Fitting a helical minibinder to a bacterial Mrr domain

The surface this binder covers is a mostly helical patch on a bacterial type IV restriction endonuclease Mrr domain-containing protein. Exposed aromatic and aliphatic side chains lie there among serines and charged residues.

The target sequence is: MLNENKSEISLRIRRTDSAGLLTEWAKLQTTEMSNHNKGLILELMICRAFELEGATVKYPYDVKVQNMNSEQIDGAVYFDHIACLIECKNEADPINFEPISKLRSQLQRRPSGTIGAIFTTSGFTEPAIILAQYTSPQTILLWERKEIEQCLNQKSFKSGLLKKYNYCIEMGLSNYSLIEA

The starting binder, 64 residues long, is: DDFEEKELEYLLDVLQEQRQKAKERARRATGEEKAKARKLVRQFEKVIEEIEEKLEEKRRARRQ

This is the structural model for those sequences.
């Protein structure tokens, strides 16, 4: 089986429609794809989903930070009053505190009011959930597998992000669930 | 790297302060409120411990 390179994957995802994103989501559930490719596809499809819903999205891009390092951003999403940096993780284990800490640091170099969101297929550890609620003045909103799936099916990433943001303002919690109990 | 380590150090300071506040609430509360405050203390202790372990790993790597 021929492996797609990054450019081929990006071209495919950036050109797909909502039905195509559901097909890509189904493919991510298999074990036939490399973890590297699964991670790339997840970040591209989340950003494409926002784009298909009418958001302006720049994804992915690099920013030079200091002399030696570049900072890679999975996406920057803009709609209504929202400006949001996107981080996506498709790992076997639940996400620990490190992605939270990293995104908080990145947000510190952005204008006040810029928020962050982390999308994961594997969930978050209890320490990560706690830490996300103590990143003030930075806002980091947490998204899990079932929420991503629901928003792909309902084309509701924009409204979902707004609900999570508004809940965070009102209650101070970063992990409002879009999934009804 | 160096920014990540400084960020972890900052978050550790914030979380240690919050743990102390939760301990104070646990001391003064009764019944269900005391149990909730004690649970919160344990949650802060867990995240503090993980951050401390990560900081030690990063500091050890820098010395090598």

On the binder's first helix, E7 forms a salt bridge with target R104, and Y10 rests against the same arginine. Binder L8 meets target F97, L11 lies against target S101, R104 and L131, and L15 and Q18 reach target Y134. On the second helix, Q43 and K46 pair with target E126, while F44, V47, E50, I51 and K54 cover target F97, E98, P127, I130 and Y134.

All structures and binding outcomes described here come from prediction, and none from laboratory measurement. Each trial mutates the incumbent, the best design so far, and is compared with it.

Trial 1 combines Q18Y and E50A, and computed binding stays about level. Binder Q18 lies against target Y134, and E50 against target F97 and P127. The variant cannot be placed reliably, so what the added ring and shortened side chain do is unknown. The starting design remains the incumbent.

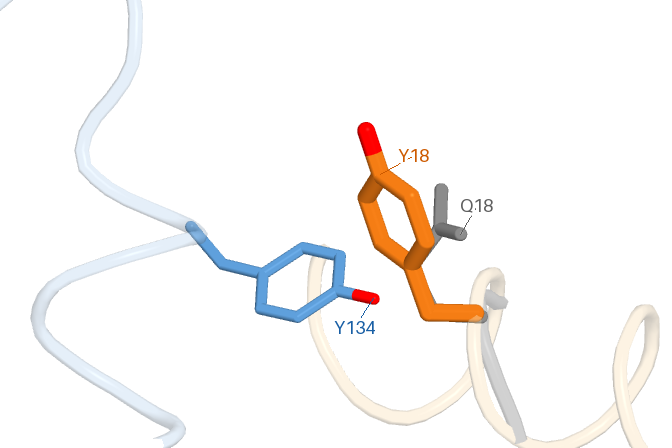
Q18Y is laid onto the earlier pose beside target Y134, with the old side chain gray, the new one orange and the target blue. The close-ups each come from a single predicted structure, whose polar contacts are dashed; the discussion ignores those that don't recur across predictions.

Trial 2, K46M, makes little difference to the prediction. Methionine cannot keep the lysine's salt bridge to target E126, which suggests that this pair adds little here, though the variant's position is uncertain. The mutation is dropped.

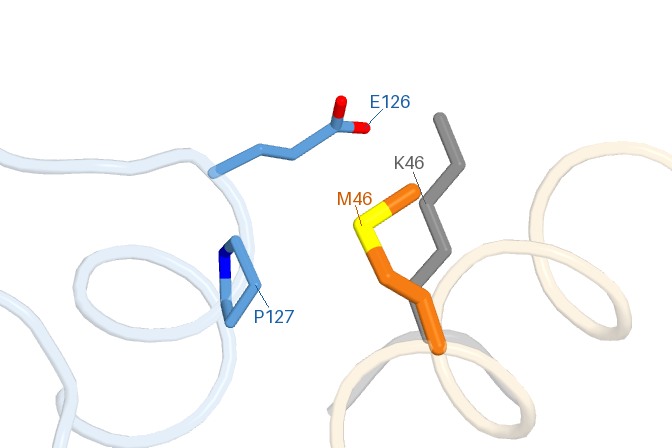
K46M is shown with target E126 and P127.

Trial 3 pairs F44I with V47A and is predicted to improve binding. Binder F44 lay against target I130 and Y134, whereas I44 only grazes P127 and I130; A47 keeps the valine's contact with target P127. Elsewhere, binder F3 gains target Q108 and L15 gains target L131, while K54 stops packing against target E98. Smaller side chains may let the helices settle differently, but neither mutation can be credited alone. Both enter the new incumbent.

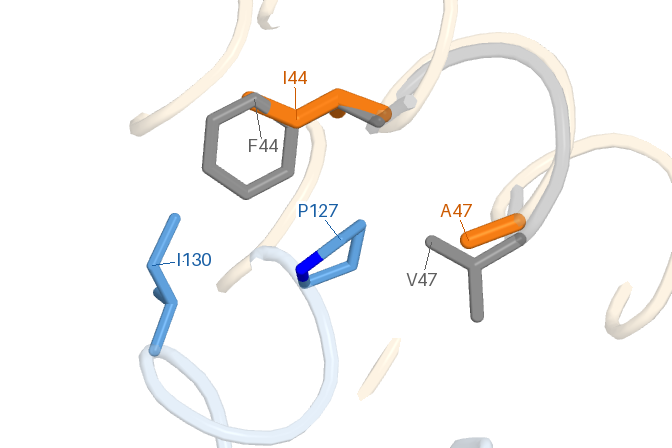
F44I and V47A appear with target P127 and I130, the old binder laid onto the new pose.

Trial 4, V14N, comes out behind in the prediction. The valine's packing against target L131 and Y134 gives way to a hydrogen bond with the Y134 backbone. Binder Y10 loses its own bond to that backbone, and F3 and E7 lose contacts with target Q108. Gains on the second helix apparently do not compensate, and V14 stays.

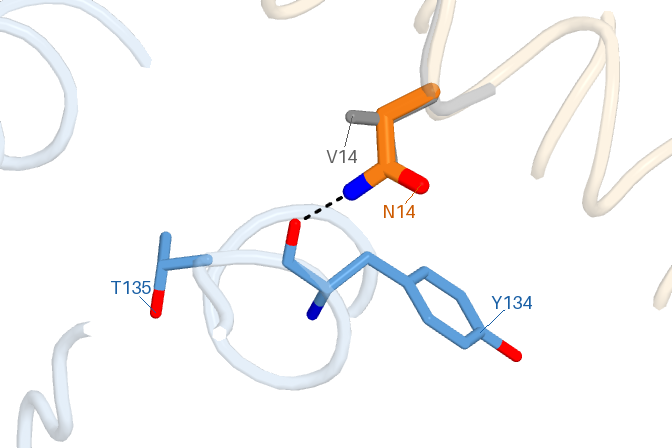
V14N appears with target Y134 and T135, the old binder laid onto the new pose.

With L11V and L15V in trial 5, computed binding goes down sharply. In the incumbent, L11 touches target F97, S101 and L131, and L15 touches target P127 and L131. Valine has less reach and favors helices less, but without a dependable model of the variant, neither the cause nor the responsible position is clear.

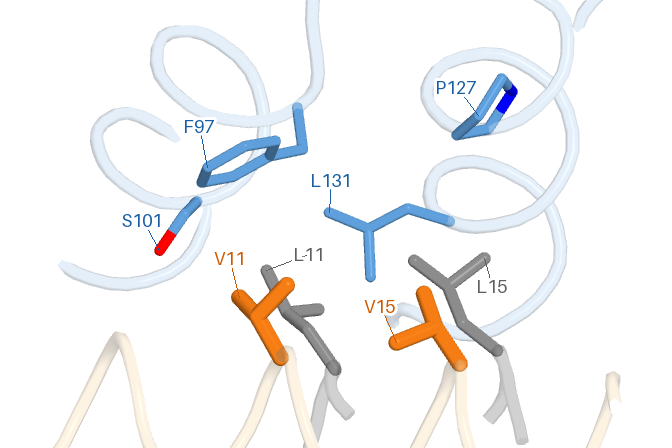
L11V and L15V are shown with target F97, S101, P127 and L131.

Trial 6 introduces F3N and V14M, which together are predicted to impair binding. Binder F3 rested on target S105 and Q108, whereas N3 finds no lasting partner. M14 retains target Y134 but not L131, and binder L11 leaves target F97. The lost packing may outweigh new hydrogen bonds elsewhere, and neither mutation is kept.

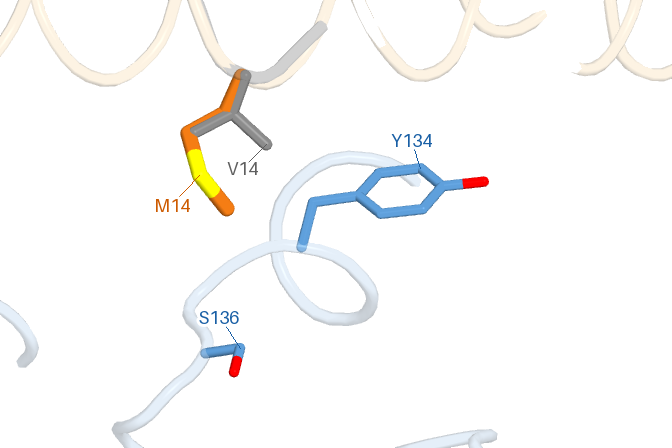
V14M appears with target Y134 and S136, the old binder laid onto the new pose.

Trial 7, F3K with V14H, is far inferior by the score. Polar side chains replace the groups covering target S105, Q108, L131 and Y134. Poorer nonpolar packing is plausible, although the new contacts cannot be assigned.

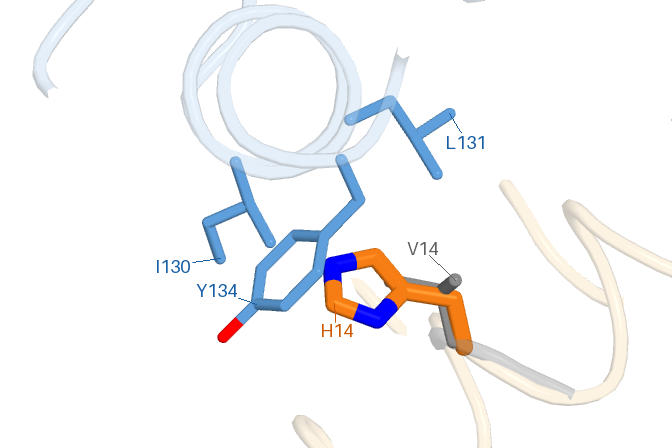
V14H is laid onto the earlier pose beside target I130, L131 and Y134.

In trial 8, V14L and L40Q are predicted to destabilize the complex greatly. Leucine may fit less well than valine against target L131 and Y134, or the cost may lie at binder L40, which only brushes target E126 and I130. No trustworthy arrangement emerges to distinguish these possibilities.

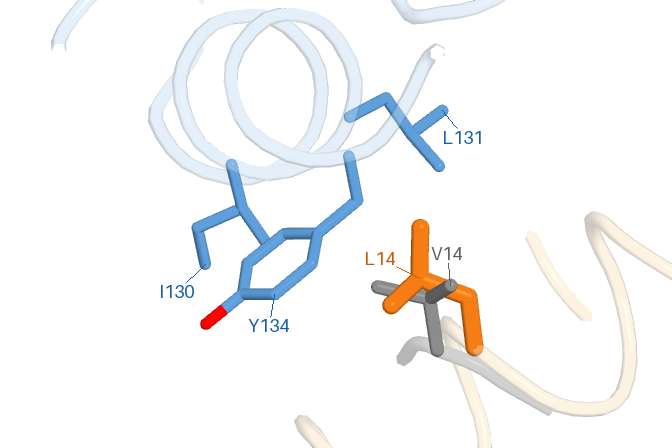
V14L is shown with target I130, L131 and Y134.

Trial 9 makes Y10F and roughly ties with the incumbent in the prediction. Phenylalanine still lies against target R104 and Y134 but lacks the hydroxyl that bonded to the Y134 backbone. The ring therefore seems sufficient, although the incumbent keeps Y10.

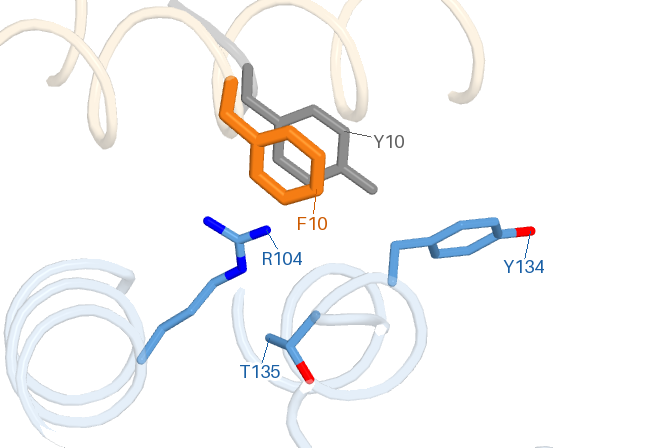
Y10F is shown with target R104, Y134 and T135.

After Q18M in trial 10, computed binding falls steeply. The glutamine touches target I130 and Y134 and hydrogen-bonds to the latter, while the methionine variant has no reliable placement. Losing the polar group may matter in this incumbent; the tyrosine tolerated in trial 1 can also form hydrogen bonds, though it was tried in a different background.

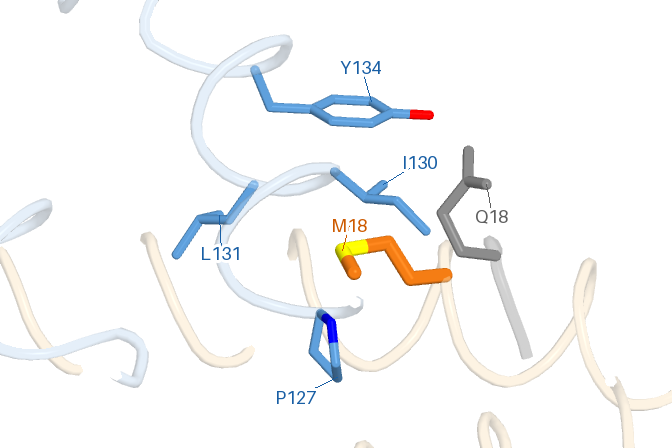
Q18M is shown with target P127, I130, L131 and Y134.

Trial 11, Q43Y, comes out far behind in the prediction. Binder Q43 sits against target E126 and P127, where a rigid ring may be harder to accommodate than a flexible amide. The modelled complex is too uncertain to confirm this.

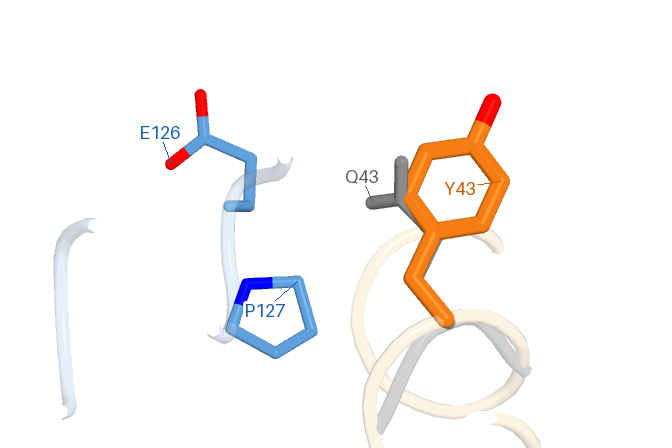
Q43Y is laid onto the earlier pose beside target E126 and P127.

A47F, in trial 12, is predicted to impair binding. The alanine's methyl group lies directly against target P127, so phenylalanine probably crowds the site, although its position is unresolved. That reading agrees with trial 3, where this side chain shrank.

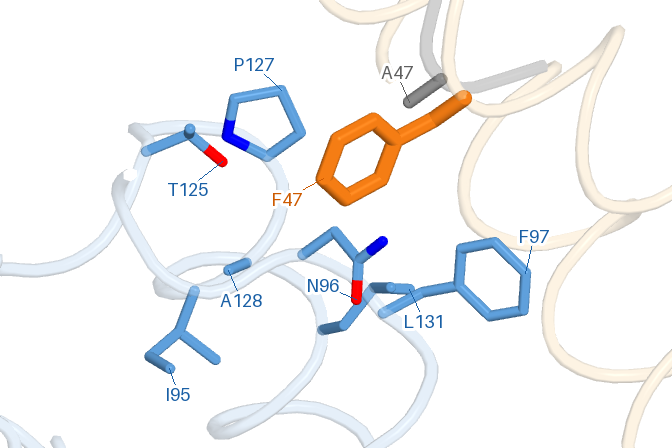
A47F is shown with target residues including F97, P127 and L131.

Trial 13 makes I44L, leaving computed binding essentially unchanged. Leucine packs against target P127, which isoleucine only skimmed, while binder Q43 loses its packing against target E126. The two effects may cancel, and I44 is retained.

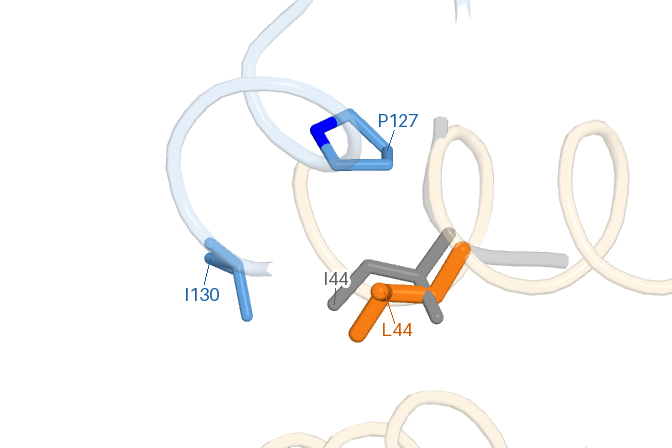
I44L is shown with target P127 and I130.

Trial 14 joins Y10A to L40I and is much inferior by the score. Alanine removes the ring that covered target R104 and Y134, and isoleucine reshapes a side chain near target E126 and I130. The new contacts are undetermined, and either mutation could be responsible.

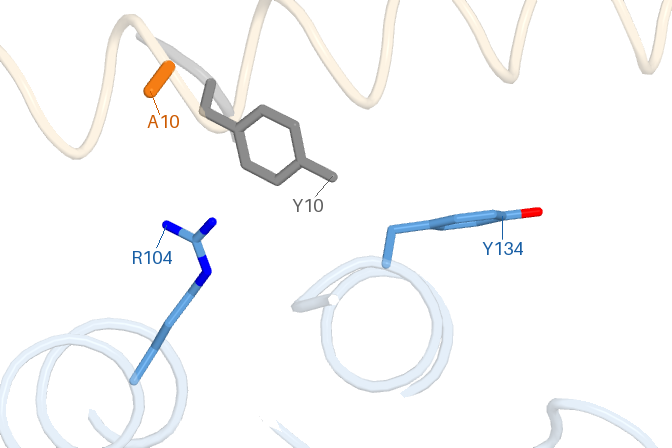
Y10A is shown with target R104 and Y134.

In trial 15, L40K is predicted to destabilize the complex severely. The leucine makes only glancing contact with target E126 and I130, and the lysine variant cannot be positioned with confidence. The contacts do not explain so large a loss, but it warns that position 40 may have contributed in trials 8 and 14.

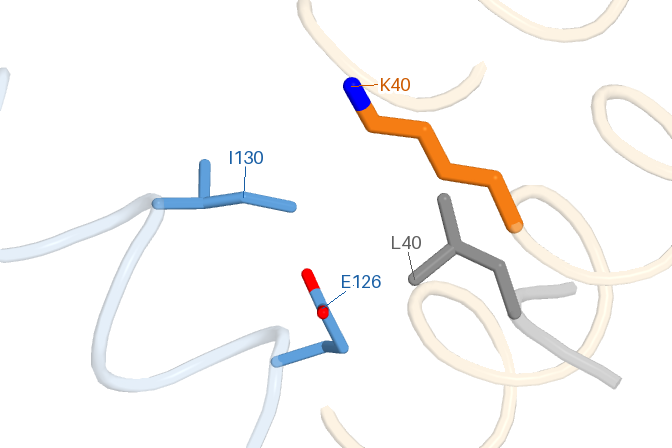
L40K is shown with target E126 and I130.

Trial 16, L11D, comes out far ahead in the prediction. Leucine lay against target F97, S101 and L131. Aspartate gives up F97 but still touches the others, adding a hydrogen bond to S101 and a salt bridge with target R104. Binder E7 trades packing against R104 for a backbone hydrogen bond with it and engages target S105, while binder F3 leaves S105 and Q108. A short carboxylate probably suits the neighboring hydroxyl and positive charge better than a hydrocarbon does. This variant becomes the incumbent.

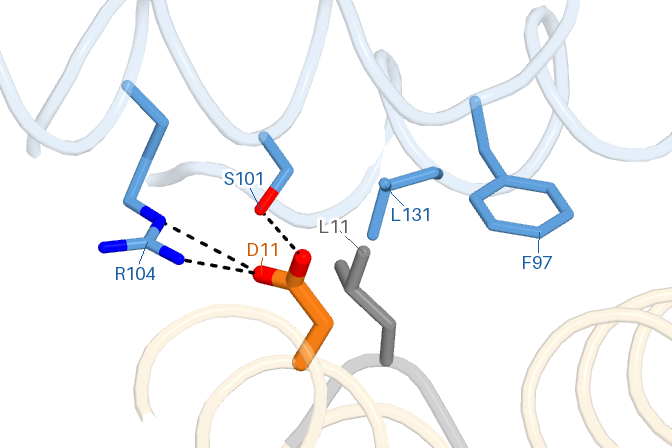
L11D is shown with target F97, S101, R104 and L131.

Trial 17 combines E7N and Q18H and is about even by the score. Binder N7 loses the salt bridge to target R104, but keeps hydrogen bonds with R104 and S105 and adds a backbone hydrogen bond with target S101. H18 rests on target Y134 as glutamine did. The exchanges appear to balance, and neither is carried forward.

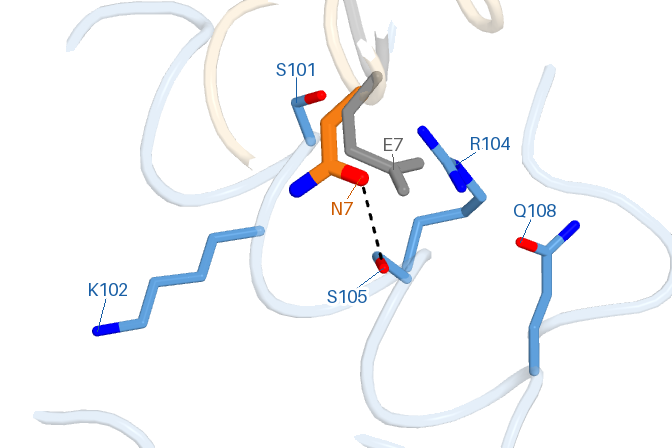
E7N is shown with target S101, K102, R104, S105 and Q108.

The best design overall is that of trial 16. It carries F44I, V47A and L11D, has a confidently modelled interface, and is predicted to bind far better than the start.

Its sequence is: DDFEEKELEYDLDVLQEQRQKAKERARRATGEEKAKARKLVRQIEKAIEEIEEKLEEKRRARRQ

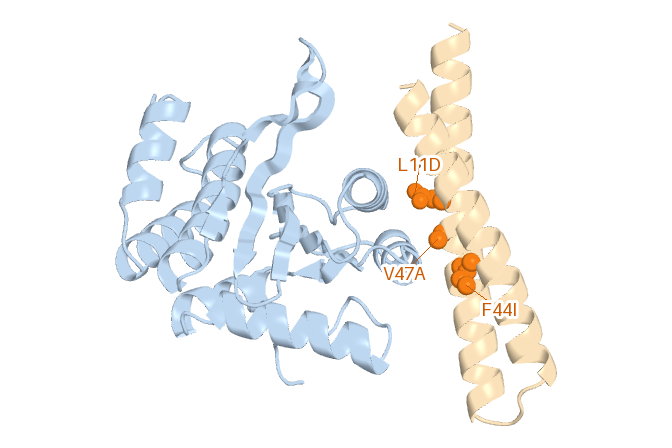
The final complex shows the target in pale blue and the binder in pale orange, with side chains that differ from the start as orange spheres.

Against this target, the predictions favor polar partners for S101, R104 and S105. Aspartate at binder position 11 has the clearest support, accompanied by a hydrogen-bonding glutamate or asparagine at 7 and an aromatic ring at 10. Around target L131 and Y134, they favor valine at binder position 14, leucine at 15 and a polar side chain such as glutamine at 18, though position 15 is never varied alone. Binder L8, I51 and K54 cover target F97, but their importance is untested.

On the second helix, facing target E126, P127 and I130, the predictions favor modest bulk: leucine at 40, glutamine at 43, isoleucine or leucine at 44 and alanine at 47. They argue against large rings at 43 or 47, asparagine at 14, methionine at 18, lysine at 40, and shortening both 11 and 15 to valine.